# Reading side-chain swaps in an antibody against nuclear transport factor 2

The starting design is an antibody Fv modelled against a helix and the neighbouring strands of its target, nuclear transport factor 2 from *Dictyostelium discoideum*.

Target sequence: MQSVDPQVVGVGKQFVEHYYGIFDSNRAGLTQIYQQQTTLTWEGKFLSGADAIVKHIVELPFQQTNRKINSIDCQQTYQPGIMITVTGTLIIDGEAKNQLKFVQVFNLASNNGSFLLINDFFRLVLD

Starting design: VH: EVQLVQSGAEVKKPGESLKISCKASGYNFTNYMINWVRQMPGKGLEWMGRIYPGLSETNYAGKFKDQVTISADKSISTAYLQWSSLKASDTAMYYCARHWDESMGMFDYWGQGTLVTVSS VL: DIQMTQSPSSLSASVGDRVTITCRASQDIRNYLNWYQQKPGKAPKLLIDWASYLQTGVPSRFSGSGSGTDFTFTISSLQPEDIATYYCQQYKNLPYTFGQGTKVEIK

This is the structural model for those sequences.
């Protein structure tokens, strides 16, 4: 079959909706998602562990964020788990002039019937 | 649970104004598009237009441009479809539906529909 | 505007039959095509996106194929609960447009 398992796609899209729902409403709530073993590379800066990652995100110079999601691609991994690539436009402080294209990659590991965020990569896409 | 709940059925006369609503819950309202879709009695589906509430950006199908106004109130997670002067030809079922972005343009959740009847 | 033409406009088939509906776009839309099911008196329900990706919870007897301008929706073994009108919808360009619908009935 030349398609991704619909369950993998469903889980990945649900994770993305949950993650950005928290990020764009109250970033401090991301402590519910980031784990001790999670690593984030944010614009080239490497961060390890939930405390460091959430601190970095909370301290970003944004009052509020919204985003338009352009694409979500999901694949099962051999770990096992799900690799998710997201492209979109981040809107800073509700202003159309403050739109930034981004890509974000999430790696979720399967763990006892659920999924844990293990790796996270965020990049602004400059023209 | 994602829900889109629309305002109740309307019976109107030609020339009257009308504003119908679509209240969203269970997700971040400002991160999704809200679309309006018309279905005339016994006919198929027609996309009327959409709004991105995060920036209040609208797009209209050409036949509906200047015929209706699409708007949203972020504070109550509600989108609106509005006529300034109804015509008998506006008699139809109207649905709201959400989607993510243009490359994710599947309407995954729909409101229950609002029947608008315009007769003299 | 991209026109979507469905065929046939209606059909009648027996339980267990294979049902095929086609949808043709007036220009290349790659894989930007959805299929919806609408039962009488109900809102449409998304079954398939990206021409062939089955939505979670949709029975495997439903499938979609095609790319470019020609698309096919198939019910491998028609069931009584599949009585509905089916619509294709392109989302490559605004305005989004639907096919005129295909009414499926049990004979």
């Amino acid at each position: 079959m030349q398609s991704v398992d619909p369950q993998v796609v469903g889980v990945g899209k649900q994770f993305v909706e949950h993650y950005y729902g928290i990020f764009d409403s109250n970033r401090a709530g991301l402590t519910q998602i980031y784990q001790q073993q999670t690593t984030l590379t944010w614009e080239g800066k490497f961060l390890s562990g939930a405390d460091a990652i959430v601190k970095h995100i909370v301290e970003l110079p944004f009052q509020q964020t919204n985003r338009k999601i352009n694409s979500i691609d999901c694949q099962q991994t051999y770990q096992p788990g799900i690799m998710i690539t997201v492209t979109g436009t981040l809107i800073i402080d509700g202003e159309a002039k403050n739109q930034l294209k981004f890509v974000q990659v999430f790696n979720l590991a399967s763990n006892n019937g659920s999924f844990l965020l293990i790796n996270d990569f965020f990049r602004l896409v400059l023209d | 649970e994602v829900q889109l709940v629309q305002s109740g059925a309307e019976v109107k006369k030609p020339g009257e104004s009308l504003k119908i609503s679509c209240k969203a819950s269970g997700y971040n309202f400002t991160n999704y598009m809200i679309n309006w879709v018309r279905q005339m009695p016994g006919k198929g589906l027609e996309w009327m237009g959409r709004i991105y509430p995060g920036l209040s950006e609208t797009n209209y199908a050409g036949k509906f441009k200047d015929q209706v106004t699409i708007s949203a109130d972020k504070s109550i997670s509600t989108a609106y479809l509005q006529w300034s002067s109804l015509k008998a030809s506006d008699t139809a079922m109207y649905y709201c539906a959400r989607h993510w972005d243009e490359s994710m343009g599947m309407f995954d959740y729909w409101g229950q529909g609002t029947l608008v009847t315009v007769s003299s | 505007d991209i026109q979507m033409t469905q065929s046939p406009s209606s059909l009648s088939a027996s339980v267990g039959d294979r049902v095929t509906i086609t949808c043709r776009a007036s220009q290349d839309i790659r894989n930007y095509l959805n299929w919806y099911q609408q039962k009488p008196g109900k809102a449409p329900k998304l079954l398939i996106d990206w021409a062939s990706y089955l939505q979670t919870g949709v029975p495997s007897r439903f499938s979609g194929s095609g790319s470019g301008t020609d698309f096919t929706f198939t019910i491998s073994s028609l069931q009584p609960e599949d009585i509905a009108t089916y619509y294709c919808q392109q989302y490559k360009n605004l305005p989004y447009t639907f096919g005129q619908g295909t009414k499926v009935e049990i004979k």

All structures and binding effects here are model predictions, and experiments might show otherwise. The prefixes H: and L: mark the binder's heavy and light chains, each numbered sequentially, while target residues have no prefix.

The heavy chain makes most of the contacts. In CDR-H3, H:Trp100 lies between Val16 and Glu17 of the helix and strand residues Ile69 and Ile72. In CDR-H2, H:Tyr52 and H:Leu55 cover Ile91. Salt bridges join H:Arg98 to Glu17 and H:Glu57 to Lys68, and CDR-H1 adds hydrogen bonds.

Each candidate is compared with the reference, the best design so far.

## Threonine in place of H:Met33, tryptophan in place of H:Leu55, methionines in place of L:Leu54 and L:Thr56

H:Leu55 rests against Ile91, Glu95 and Ala96. H:Met33 has no steady partner, and both light-chain residues graze Pro6.

For binding to the target, these swaps are predicted to be highly detrimental. The candidate has no reliable pose from which to read contacts. Tryptophan may be too bulky beside Ile91, but its effect cannot be separated from the others.

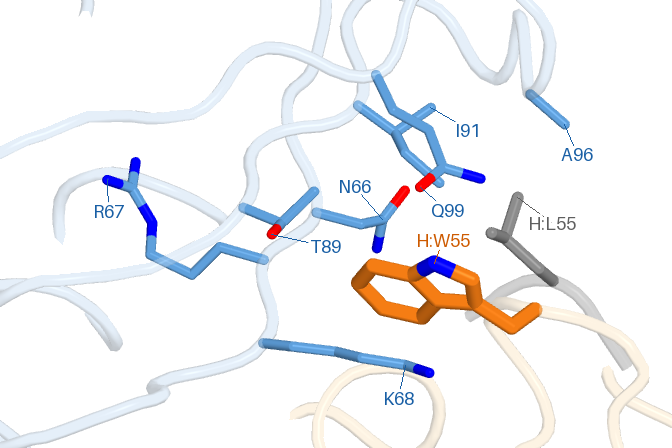
Tryptophan in place of H:Leu55 is shown with Lys68, Ile91 and Ala96, the old side chain in gray, the new in orange and target residues in blue. Throughout, dashed lines are the polar contacts of just the one model drawn; the discussion ignores those that don't recur across predictions.

## Serine in place of H:Met33, asparagine in place of H:Trp100, tyrosine in place of H:Ser103, phenylalanine in place of H:Met106

H:Trp100 spans helix and strand, H:Ser103 hydrogen-bonds to Asn70, H:Met106 brushes Lys13, and H:Met33 makes no lasting contact.

If these swaps are made, the binder is expected to bind far worse. Its placement becomes uncertain. One plausible cause is that small, polar asparagine cannot cover the largely hydrophobic patch under H:Trp100.

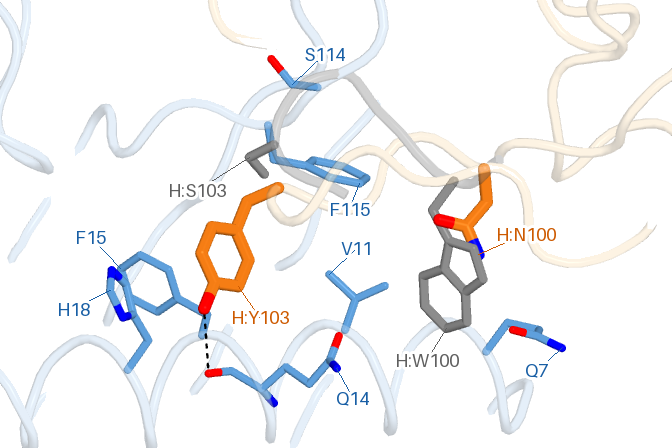
Tyrosine in place of H:Ser103 and asparagine in place of H:Trp100 appear with Val11, Gln14 and Phe15, the old binder overlaid on the new pose.

## Histidine in place of H:Tyr32, tyrosine in place of H:Met104, tryptophan in place of L:Leu54

H:Tyr32 lies against Glu17 and hydrogen-bonds to it. H:Met104 contacts Lys13 and Ser71, while L:Leu54 just reaches Pro6.

It seems that these swaps, placed in the reference, are inconsequential for predicted binding, and they are not kept. H:His32 only grazes Glu17, but H:Trp100 gains a hydrogen bond to it. H:Tyr104 meets Asn70 and Ser71, and L:Trp54 rests on Pro6. Gains and losses may cancel.

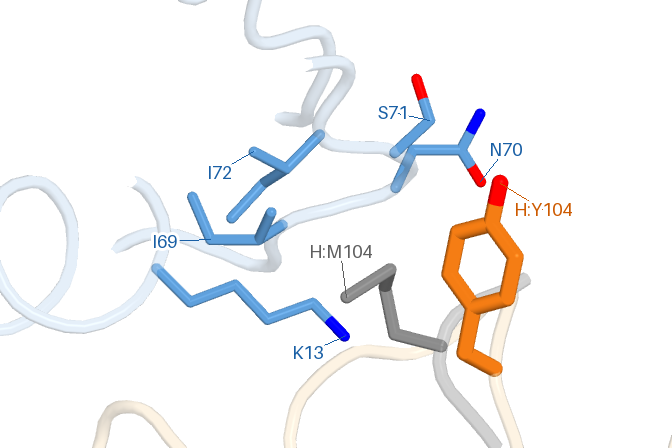
Tyrosine in place of H:Met104 is shown with Lys13, Asn70 and Ser71.

## Glutamine in place of H:Asn28, tryptophans in place of H:Met33 and H:Met104, histidine in place of L:Tyr53

H:Asn28 skims the helix around Asp24, and H:Met33 lacks a steady partner. H:Met104 touches Lys13 and Ser71, and L:Tyr53 touches Ser3.

For binding to the target, this set is computed to be beneficial, and the candidate becomes the reference. H:Gln28 hydrogen-bonds to the Asp24 backbone, H:Trp33 leans on Lys68, and L:His53 meets Gly10. H:Trp104 covers Val9, Lys13 and Ile72. The broad tryptophan rings probably bury more nonpolar surface, though no single swap can take the credit.

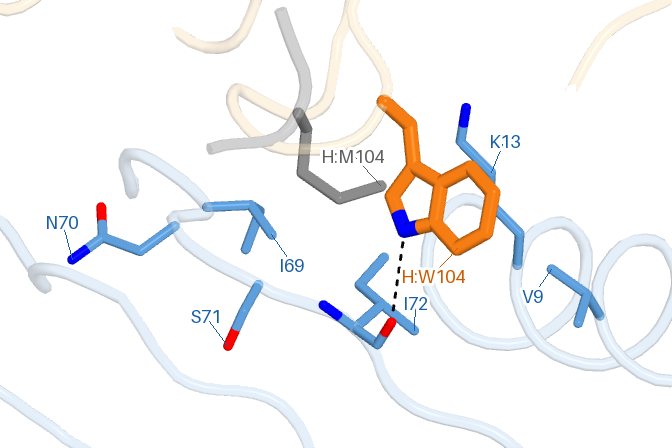
Tryptophan in place of H:Met104 is shown with Val9, Lys13 and Ile72.

## Serine in place of H:Asn31

H:Asn31 touches Asn66 and hydrogen-bonds to Asp24 and the Arg67 backbone.

With this swap, the binder is predicted to bind about equally well, so asparagine stays. H:Ser31 bonds to Asn66 instead, and H:Asp101 gains a salt bridge with Lys13. This polar edge appears able to trade one set of bonds for another.

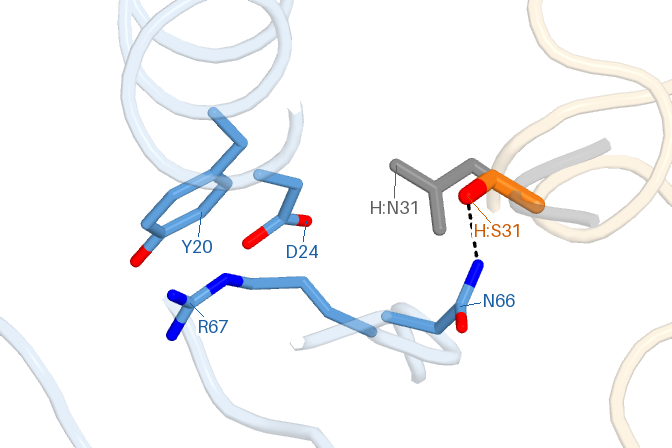
Serine in place of H:Asn31 is shown with Asp24, Asn66 and Arg67.

## Glutamine in place of H:Asn31, tyrosine in place of L:His53

H:Asn31 links Asp24 with the Arg67 backbone, and L:His53 sits against Gly10.

In the reference, this pair seems strongly unfavorable to modelled binding. No dependable pose emerges. Glutamine's extra length could misplace its amide, or tyrosine could crowd the helix. Since the starting design accommodates L:Tyr53, any such crowding would depend on its surroundings.

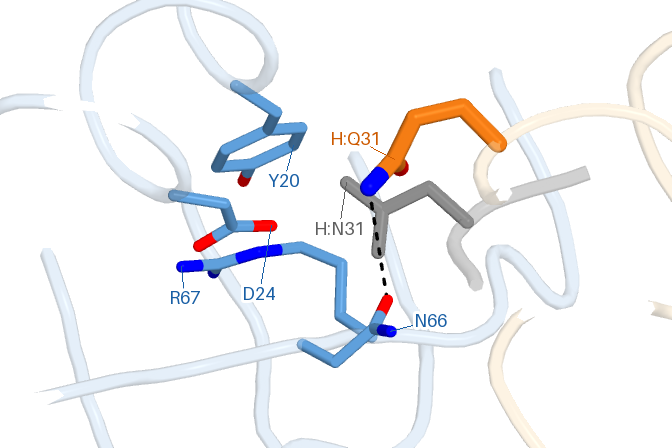
Glutamine in place of H:Asn31 is shown with Tyr20, Asp24 and Arg67.

## Glutamine in place of H:Glu102, tyrosine in place of L:His53

H:Glu102 pairs backbone to backbone with Ile69, while L:His53 contacts Gly10.

For binding, the predicted effect is severely detrimental, and the binder's position is unresolved. L:Tyr53 is shared with the previous candidate, which makes it a suspect, but losing the charge of H:Glu102 could matter too.

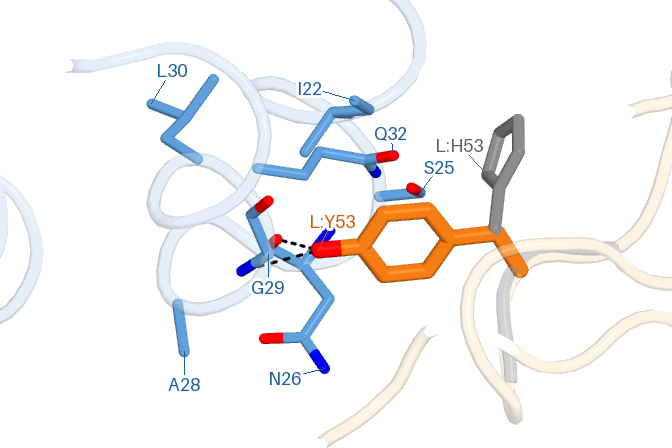
Tyrosine in place of L:His53 appears with Ser25, Asn26 and Gly29, the old binder overlaid on the new pose.

## Phenylalanine in place of H:Ser103

H:Ser103 hydrogen-bonds to the Asn70 backbone.

If this swap is made, the binder is expected to bind about as well, and serine is retained. H:Phe103 reaches Val9, while the backbone bond between H:Glu102 and Ile69 disappears. Added hydrophobic contact may offset poorer backbone pairing.

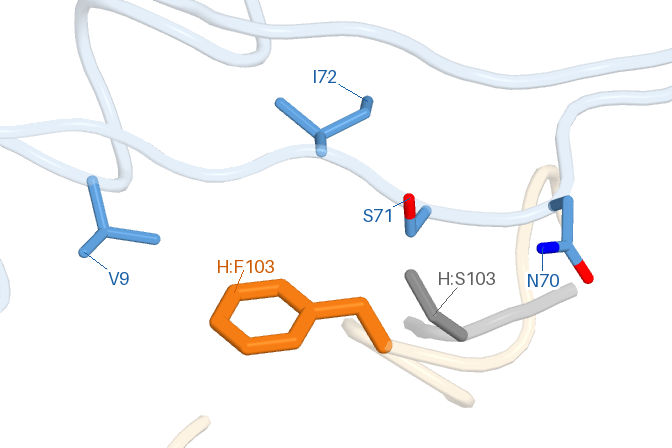
Phenylalanine in place of H:Ser103 is shown with Val9, Asn70 and Ser71.

## Tyrosine in place of L:Asp49

L:Asp49 is a framework residue beside CDR-L2 with no consistent target contact.

It seems that this swap is favorable to predicted binding, and it joins the reference. L:Tyr49 only brushes Val9, which hardly explains the gain. Elsewhere, H:Asp108 no longer sits close to the similarly charged Glu17. Removing an acidic group from the interface rim may also lower the cost of shedding water there.

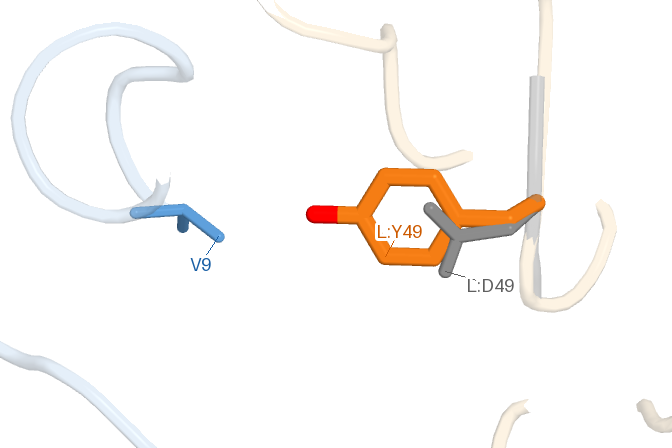
Tyrosine in place of L:Asp49 appears with Val9, the old binder overlaid on the new pose.

## Tyrosine in place of H:Trp100

H:Trp100 occupies the patch formed by Val16, Glu17, Ile69 and Ile72.

For binding to the target, this swap is predicted to be highly beneficial, and it is carried forward. H:Tyr100 touches the same residues, so its partners alone do not explain the gain. The smaller ring may let the loop settle better: H:Met106 now lies against Lys13, and H:Ser103 shifts a hydrogen bond from the backbone of Asn70 to that of Ile72. The gain comes despite H:Asp108 again approaching Glu17.

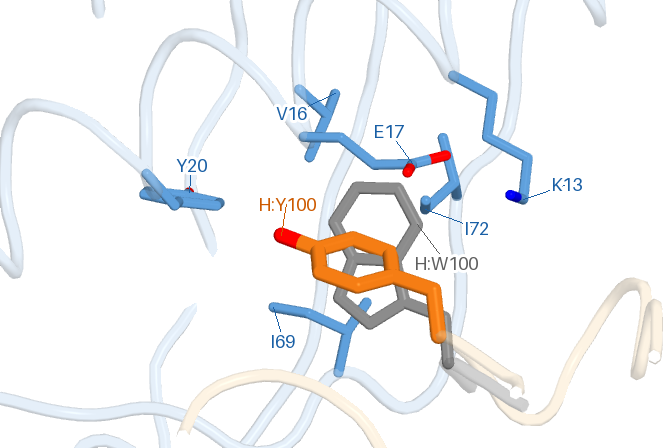
Tyrosine in place of H:Trp100 is shown with Val16, Glu17, Ile69 and Ile72.

## Tyrosines in place of H:Gln28 and H:Thr30, leucine in place of H:Tyr32, valine in place of H:Leu55

H:Gln28 now only skims the helix. H:Thr30 hydrogen-bonds to Asn66, and H:Tyr32 to Glu17. H:Leu55 contacts Ile91, Glu95, Ala96 and Gln99.

With these swaps, the binder is computed to bind worse, so the reference stands. H:Tyr28 bonds to His18, and H:Tyr30 to Ser25 and the Gly21 backbone. However, H:Leu32 has no hydroxyl for Glu17, and the shorter H:Val55 reaches only Ile91. The new bonds apparently do not repay those losses.

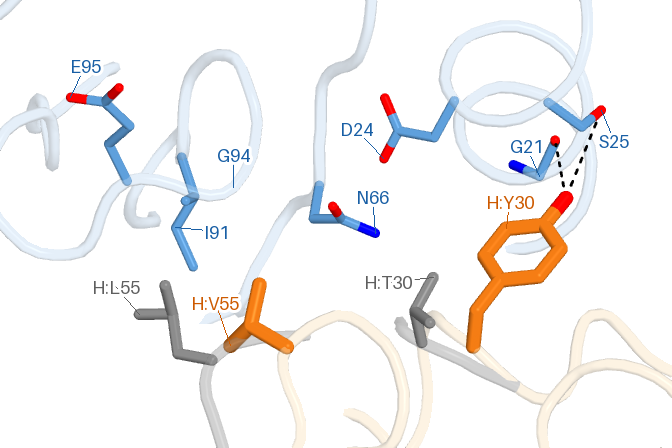
Valine in place of H:Leu55 and tyrosine in place of H:Thr30 are shown with Gly21, Ser25, Asn66 and Ile91.

## Serine in place of H:Tyr52, phenylalanines in place of H:Trp104 and L:Tyr49

H:Tyr52 lies across Arg67, Lys68 and Ile91, while H:Trp104 and L:Tyr49 both rest on Val9. They hydrogen-bond to the backbones of Arg67, Ile72 and Pro6, respectively.

Placed in the reference, these swaps appear very unfavorable to predicted binding. The candidate cannot be positioned with confidence. Serine removes a ring and the phenylalanines lack side-chain donors, so both packing and hydrogen bonding may suffer.

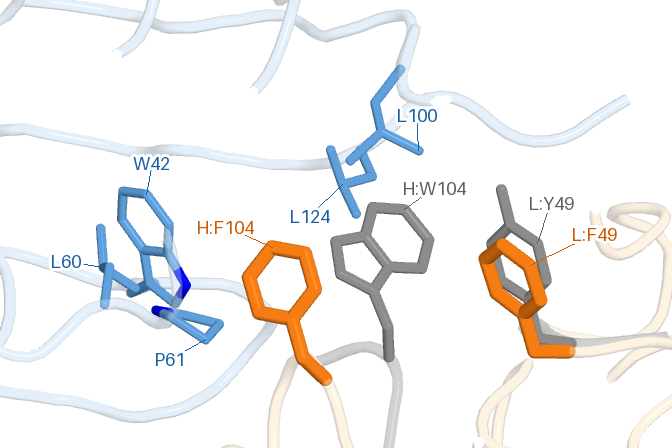
Phenylalanines in place of H:Trp104 and L:Tyr49 appear with Trp42, Leu60 and Pro61, the old binder overlaid on the new pose.

## Methionine in place of H:Glu102

H:Glu102 rests against Asn70 and pairs with the backbones of Ile69 and Asn70.

For binding, this lone swap is predicted to be sharply detrimental, leaving no trustworthy pose. Methionine could make the same backbone bonds, so those do not explain the result. Glutamate's charge or polarity may support the loop's shape, and a role for charge would also fit the earlier glutamine candidate.

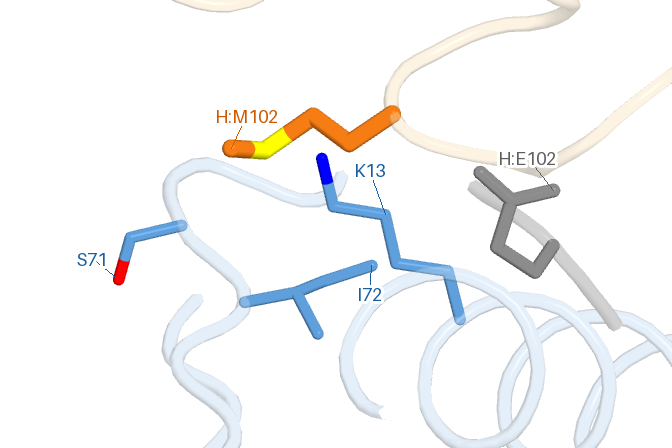
Methionine in place of H:Glu102 appears with Lys13, Ser71 and Ile72, the old binder overlaid on the new pose.

## Aspartate in place of H:Thr30, asparagine in place of H:Tyr32, glutamine in place of H:Tyr52, tyrosine in place of H:Ser103

H:Thr30 bonds to Asn66, and H:Tyr32 to Glu17. H:Tyr52 covers Arg67, Lys68 and Ile91, while H:Ser103 runs along Asn70 to Ile72.

If these swaps are made, the binder is expected to bind much worse. New contacts are too uncertain to interpret. Losing the rings at H:32 and H:52 is a plausible cause, though neither swap is tested alone.

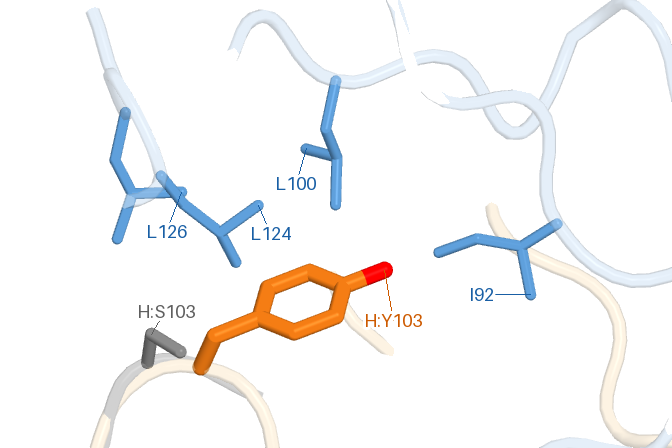
Tyrosine in place of H:Ser103 appears with Ile92, Leu100 and Leu124, the old binder overlaid on the new pose.

## The resulting design and what the target favors

The best design overall is: VH: EVQLVQSGAEVKKPGESLKISCKASGYQFTNYWINWVRQMPGKGLEWMGRIYPGLSETNYAGKFKDQVTISADKSISTAYLQWSSLKASDTAMYYCARHYDESWGMFDYWGQGTLVTVSS VL: DIQMTQSPSSLSASVGDRVTITCRASQDIRNYLNWYQQKPGKAPKLLIYWASHLQTGVPSRFSGSGSGTDFTFTISSLQPEDIATYYCQQYKNLPYTFGQGTKVEIK

It carries H:Gln28, H:Trp33, H:Tyr100, H:Trp104, L:Tyr49 and L:His53. Its interface is modelled confidently, and it is predicted to bind far better than the start.

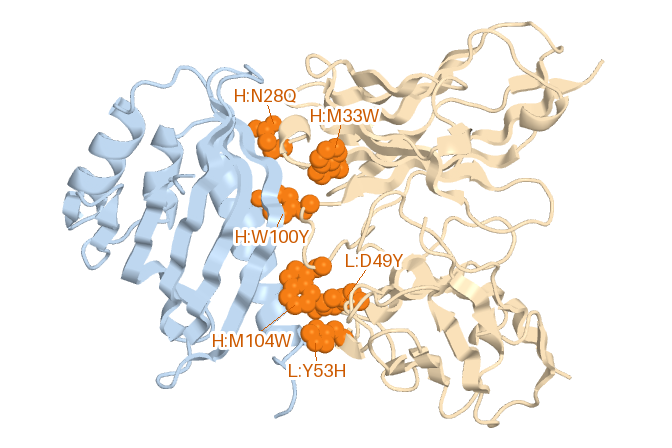
The final complex shows the target in pale blue and the binder in pale orange, with side chains that differ from the start as orange spheres.

The predictions favor an aromatic ring at H:100 between helix and strand, with tyrosine well ahead of tryptophan, and tyrosine over aspartate at L:49 near Val9. They also favor keeping glutamate at H:102, where the loop pairs with the target backbone. Single swaps support each of these preferences.

Grouped swaps give less direct support for tryptophan at H:104 over Val9, histidine at L:53, tyrosine at H:32 against Glu17, and H:Tyr52 with H:Leu55 around Ile91. The salt bridges from H:Glu57 and H:Arg98 persist but are untested.

Serine at H:31 and phenylalanine at H:103 are tolerated where tried, without predicted gain. The predictions argue against methionine at H:102, and against combinations that replace interface rings with smaller polar side chains or trade established packing for peripheral hydrogen bonds.